The starting design is an antibody Fv modelled on the DNA-binding domain of an excisionase-family protein from Bacteroidales, which it touches with both chains.

Target sequence: MKQSILIQQASLSDIEAVVRKVLDDILDDLKLQKSEDSIRLLTRTEAAKMLRISLPTLADWTRQGMIPAQRIGRRVLYAISDIENTLEGKKGGRKNG

Starting design: VH: EVQLQESGAELMKPGASVKISCKATGYTSGENYVEWIKQRPGHSLEWIGEIDMNEGKIYYNEKVKGKVTFTADASSNTAYMQLSSLTSEDSAVYYCARQEDTNYYWGQGTTLTVSS VL: DIELTQSPATLSVTPGDSVSLSCRASQSVGLGLHWYQQKSHESPRLLIKYASSRESGIPSRFSGSGSGTDFTLSINSVETEDFGVYFCQQVLSDPSTFGGGTKLDIK

Here is the predicted structure of the unmutated complex.
């Protein structure tokens, strides 16, 4: 009876630890998946239209570091969140026509 | 609105050469890349390469080196793909695709048949 | 070359069902993945660009997710017009490559 109880207690503790680890791994994977799913990329033309600027102006802003960009293959792309942050900055500063 | 018009279907003999055209009509602006894609019956889509119409730079799939030549005519907004030394393995539908404004446009396809 | 493996090869569904199509890359392509629909005797139609950005004019029932090597195209409440073959394309490195396709059959 004592050996059986000790084995059950250790086995239950080991099972609990494994279940907790599996749940933690699943939650971490869900966080990574959710974070990745929130990233949406716009083309230069789409970004310029959202910002209401010309493509040359967008290129200048990117070169000056006013708006972040990333490259995939030969294309330059902009995250929607970076466009929104830039628009919020322009709203707080001044309007361009 | 941008529309892509490819040249018509071609029936060719082995060893010949053919030139397929891709003309954009309508108002175009911004980035101006033309890609060429091959689709054989029963096979997946195959990227042939692309041309930057603004800068004239050309990128080929290494597997088609020596088979394919890209050219362009900026005044008519037309890209060309020439295929040389035709064989039956060149029989396929050939698409051009262009990125214009907010959309990615595909031509209707050019069917090439090579038979002896 | 980067190989793209699509699964399943064929999927038969009833209109109104929701489905997910998989595209797996042999090495990371970051967010450099496009999804296309091709109906019989038509040119491909871009649905999703750069993993998750829906192309203009594409219905909201289409969505894309994933990055790196594992990508998913989701279609919520499939309609009869969604019948066709779906392809993924990686655009990170030359040569650009396509998956073998998933055929979506509507019952």

Numbering is sequential along each chain. All structures and outcomes here are computed predictions, and none has been measured.

Heavy-chain E31 forms a salt bridge with target R44, and heavy-chain T102 rests against target E46 and K49. Target R74 and R75 are held by heavy-chain Y33, E50 and Y59, with light-chain D94 also pairing with R74. Light-chain Y50 covers target L41, I72 and L77, and light-chain L31 joins it on L41. Light-chain S52 and S53 hydrogen-bond to the target backbone at I39 and L41, respectively. Target E46 pairs with light-chain K49 but also lies near the like charge of light-chain E55.

If heavy-chain Y33T is made, the binder is predicted to bind the target better. The CDR-H1 tyrosine lies against target R75, which threonine hardly reaches, and heavy-chain E50 stops packing against target R74. These lost contacts do not explain the gain. The mutant becomes the baseline.

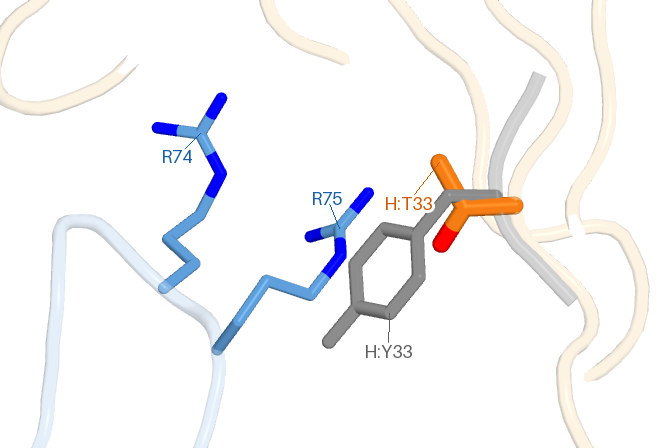
Heavy-chain Y33T beside target R74 and R75, with the old side chain gray, the new one orange and the target's residues blue. Throughout, dashed lines are the polar contacts of just the one model drawn; the text follows the consensus of the predictions, so the two can differ.

If light-chain L31F is engineered into this binder, the target is expected to find it a looser partner. In the baseline, this CDR-L1 leucine touches both target I39 and L41, whereas phenylalanine keeps only L41. A flat ring may fit the spot less well, despite a new salt bridge between heavy-chain E35 and target R75.

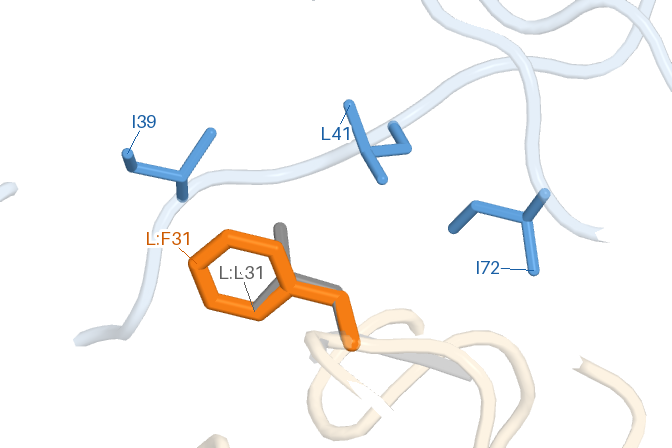
Light-chain L31F with target I39, L41 and I72.

Assessed together, heavy-chain G30Y and light-chain L31M give a mutant predicted to underperform the baseline. The tyrosine settles on target L55, which glycine only grazes, but methionine keeps target L41 while losing I39. Heavy-chain E50 also loses its salt bridge to target R75, and light-chain S52 its bond to the I39 backbone. Either mutation could be responsible.

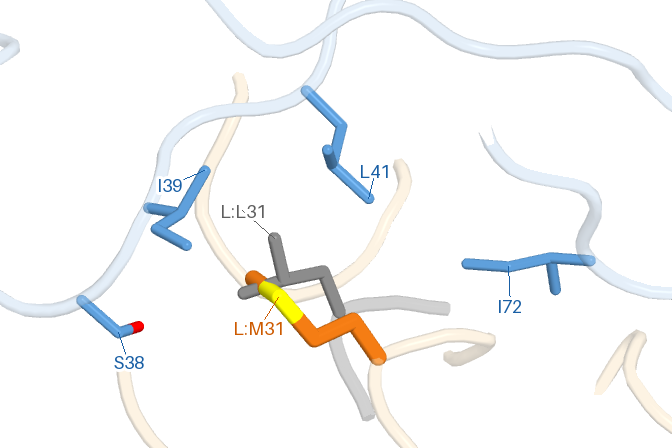
Light-chain L31M with target S38, I39, L41 and I72.

The model suggests that light-chain S53R leaves affinity lower than before. Arginine keeps serine's hydrogen bond to the target L41 backbone and pairs with target E46, but light-chain K49 loses its own bridge to E46, so the charge pair is merely exchanged. Other contacts shift both ways, and light-chain L31 leaves target I39. The long side chain probably disturbs the fit around CDR-L2.

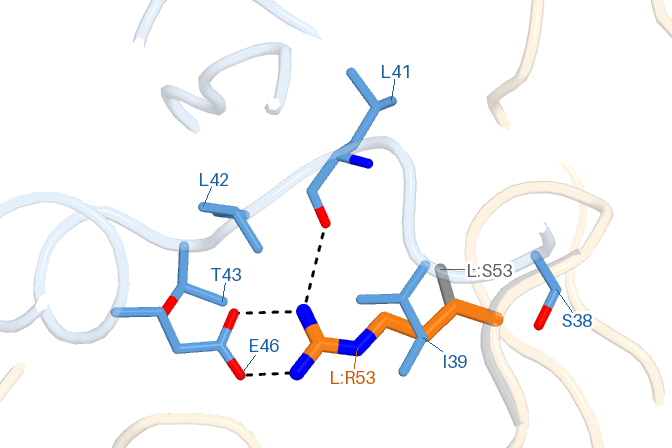
Light-chain S53R with target S38, I39, L41, L42, T43 and E46, the old binder laid onto the new pose.

If light-chain Y50G and V91L are made, the binder is predicted to bind far worse, and it has no reliable placement on the target. Glycine removes the ring covering target L41, I72 and L77, while leucine enlarges a CDR-L3 residue that only brushes target I72 and G73. Uncovering the hydrophobic patch is the likelier cause, though the mutations are not separated.

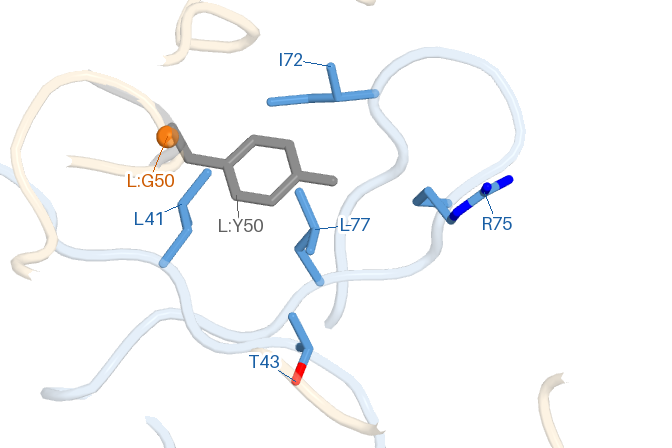
Light-chain Y50G with target L41, T43, I72, R75 and L77, the mutant laid onto the earlier design's pose.

With light-chain S53I engineered in, the target is expected to find the binder a far looser partner. Serine hydrogen-bonds to the target L41 backbone, and the mutant yields no dependable complex to compare. A bulky, branched side chain with no polar group plausibly sits badly against that backbone.

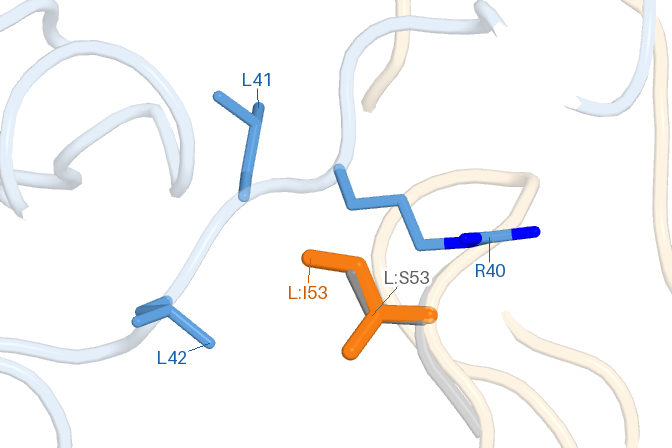
Light-chain S53I with target R40, L41 and L42, the mutant laid onto the earlier design's pose.

Assessed as a pair, heavy-chain Y59I and Q99D are predicted to fall far below the baseline, with no trustworthy binding mode. Isoleucine removes an aromatic face from target R74, and aspartate puts a charge in CDR-H3 where glutamine lightly touches target T43. Either change could be costly.

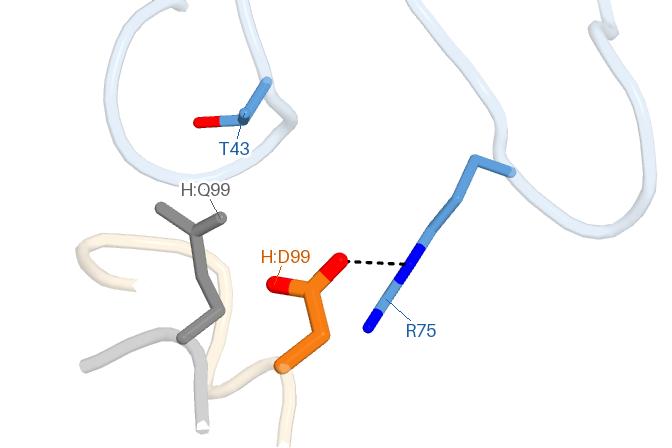
Heavy-chain Q99D with target T43 and R75.

The model suggests that heavy-chain E31D with T33Y leaves affinity higher than before. Aspartate keeps the salt bridge to target R44, the restored tyrosine lies against target R75 again, and heavy-chain Q99 gains a hydrogen bond to target T45. This mutant differs from the starting design only by E31D, so the shorter acid accounts for its advantage over the start, perhaps by seating the heavy chain better. Both mutations enter the baseline.

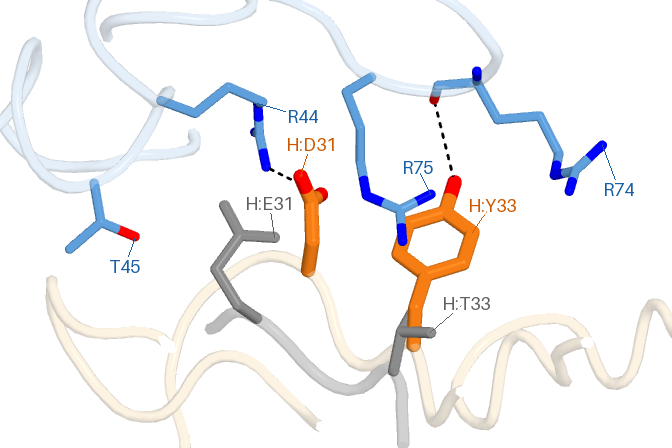
Heavy-chain E31D and T33Y with target R44, T45, R74 and R75.

If heavy-chain T102V and light-chain G32R are made, predicted binding is far worse, and the model cannot place the binder with confidence. The threonine lies against target T45, E46 and K49, a polar helical surface where valine offers similar bulk without a hydroxyl. Arginine adds a long, charged side chain where glycine just meets target I72. Lost polarity and crowding are both possible causes.

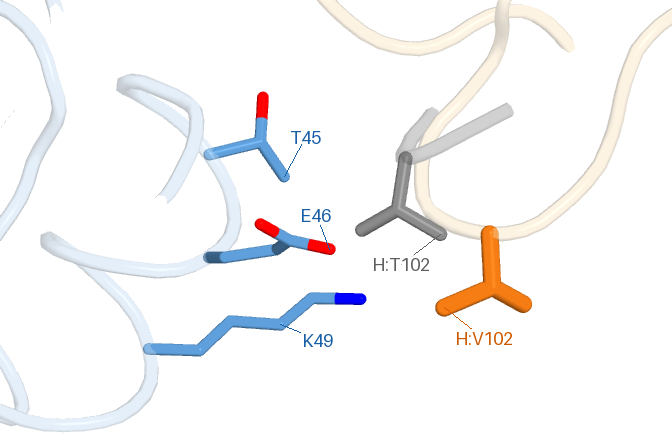
Heavy-chain T102V with target T45, E46 and K49.

If light-chain S52L and L92I are engineered in, the target is expected to find the binder a looser partner. Leucine trades serine's bond to the target I39 backbone for packing against I39 and R40. Position 92 goes from brushing target I72 and G73 to brushing only G73. Light-chain S53 gains contact with target R40, but heavy-chain Q99 loses target T45 and light-chain K49 loses target T43, suggesting that the new packing comes at the expense of fit elsewhere.

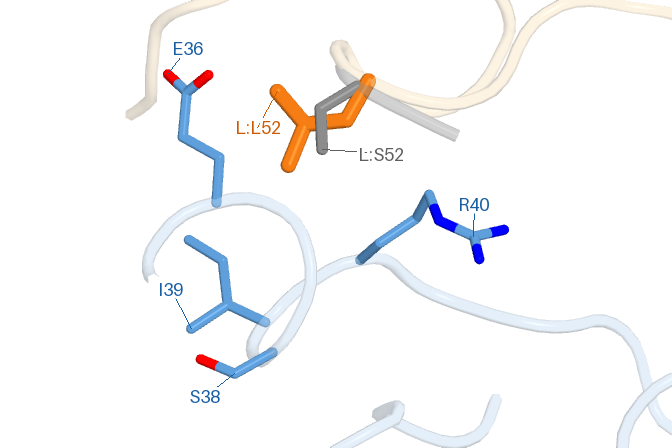
Light-chain S52L with target E36, S38, I39 and R40.

Assessed alone, light-chain L31S is predicted to underperform the baseline. Leucine's packing against target I39 and L41 gives way to faint contact with L41 and I72, and heavy-chain T102 slips off target T45. Serine is probably too small and polar for this hydrophobic spot.

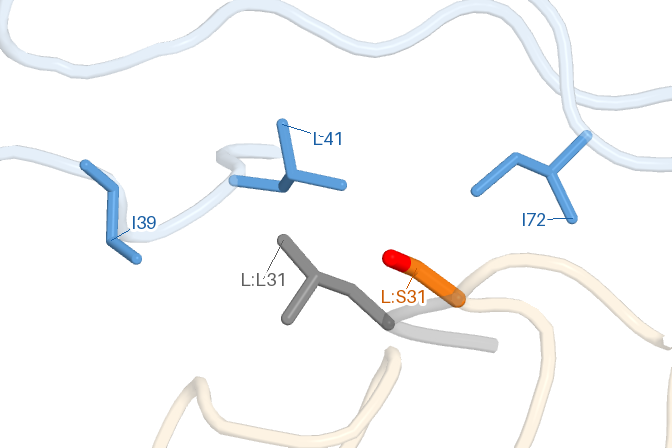
Light-chain L31S with target I39, L41 and I72.

The model suggests that heavy-chain E35R leaves affinity far lower than before. Glutamate makes little direct contact with target R75, but arginine brings a positive charge close to it. Repulsion is the likely cause, and a new salt bridge from heavy-chain D31 to R75 does not make up for it.

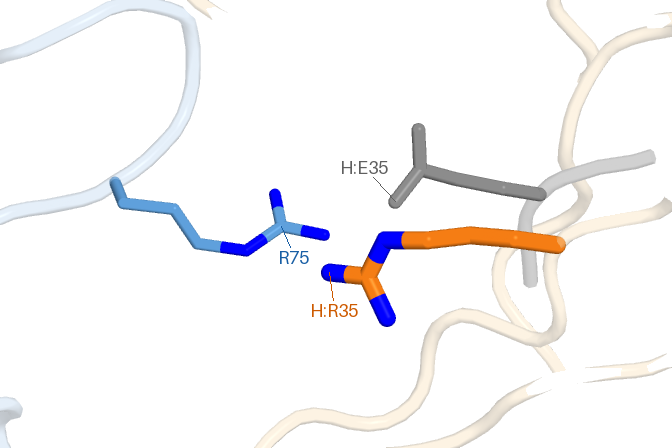
Heavy-chain E35R with target R75.

If heavy-chain Y33V and light-chain Y50H are made, the binder is predicted to bind far worse, with no convincing docked structure. Valine takes the ring away from target R75, and histidine offers target L41, I72 and L77 a smaller, more polar one. Since threonine is accepted at heavy-chain 33 in an earlier mutant, suspicion falls more on Y50H, though it is not tested alone.

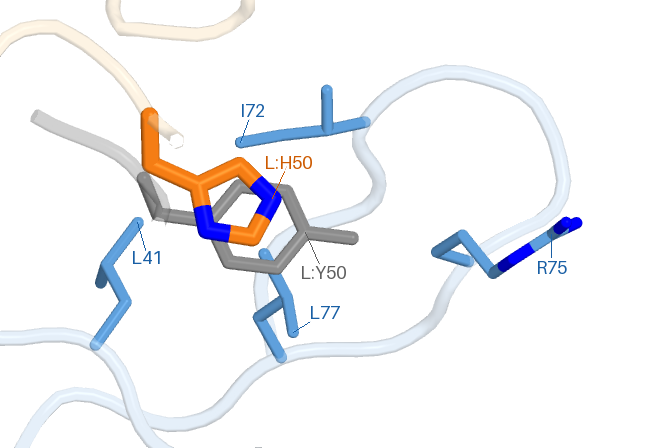
Light-chain Y50H with target L41, I72, R75 and L77.

With heavy-chain D101G and light-chain L31F engineered in, the target is expected to find the binder a far looser partner. Glycine gives up the baseline's salt bridge to target K49 and only skims target T45. Phenylalanine again keeps target L41 and loses I39. L31F alone costs less on an earlier baseline, which suggests that losing the aspartate adds to the drop.

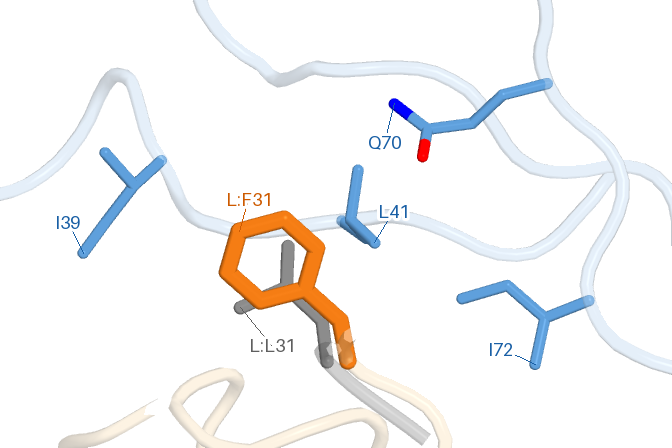
Light-chain L31F with target I39, L41, Q70 and I72.

Assessed together, heavy-chain D101R and light-chain G32R are predicted to underperform the baseline by a wide margin, leaving the binder's position unresolved. The first replaces the acidic partner of target K49 with a like charge, and the second again puts bulk beside target I72. Both mutants carrying G32R lose a reliable placement, but each includes another mutation.

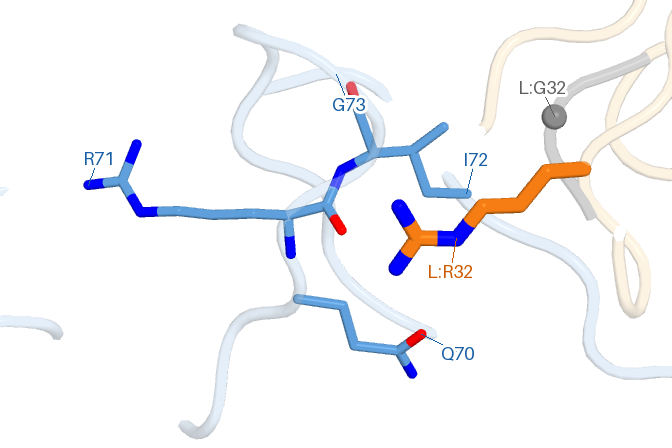
Light-chain G32R with target Q70, R71, I72 and G73, the mutant laid onto the earlier design's pose.

The model suggests that light-chain S52A with S53T leaves affinity higher than before. Alanine gives up the bond to the target I39 backbone and only grazes S38, I39 and R40. Threonine keeps the bond to the target L41 backbone and also packs against that residue, while heavy-chain T102 loses target T45. Adding a methyl group while retaining the hydroxyl is a plausible source of the gain, though neither mutation is isolated. Both join the baseline.

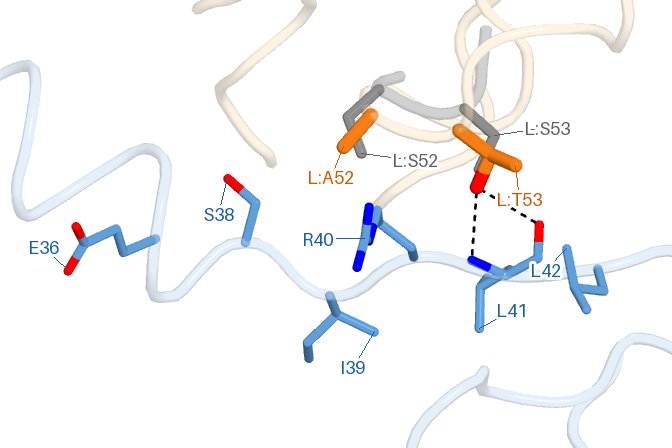
Light-chain S53T and S52A with target E36, S38, I39, R40, L41 and L42.

This mutant is the best design overall, carrying heavy-chain E31D and light-chain S52A and S53T. Its interface is modelled with confidence, and it is predicted to bind far better than the starting design.

Final design: VH: EVQLQESGAELMKPGASVKISCKATGYTSGDNYVEWIKQRPGHSLEWIGEIDMNEGKIYYNEKVKGKVTFTADASSNTAYMQLSSLTSEDSAVYYCARQEDTNYYWGQGTTLTVSS VL: DIELTQSPATLSVTPGDSVSLSCRASQSVGLGLHWYQQKSHESPRLLIKYAATRESGIPSRFSGSGSGTDFTLSINSVETEDFGVYFCQQVLSDPSTFGGGTKLDIK

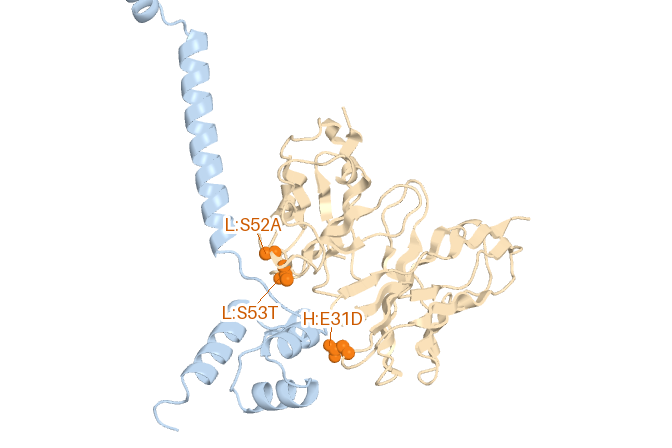
The whole final complex, with the target pale blue, the binder pale orange and the side chains that differ from the start as orange spheres.

Against this target, the predictions favor close hydrophobic cover of I39, L41, I72 and L77. That means leucine at light-chain 31, in preference to phenylalanine or serine, and probably tyrosine at light-chain 50. Beside the target L41 backbone they favor a small hydroxyl-bearing residue at light-chain 53, with threonine alongside alanine at 52 faring best.

They also favor acids facing the target's basic residues: aspartate at heavy-chain 31 for R44, glutamate at heavy-chain 50 for R74 and R75, aspartate at light-chain 94 for R74, and probably aspartate at heavy-chain 101 near K49. The best design keeps tyrosines at heavy-chain 33 and 59 against R75 and R74, although the ring at 33 appears dispensable. The clearest things to avoid are a positive charge at heavy-chain 35 and isoleucine or arginine at light-chain 53. On evidence from paired mutations only, the predictions also discourage bulk at light-chain 32 and 52 and the replacement of heavy-chain Q99 or T102.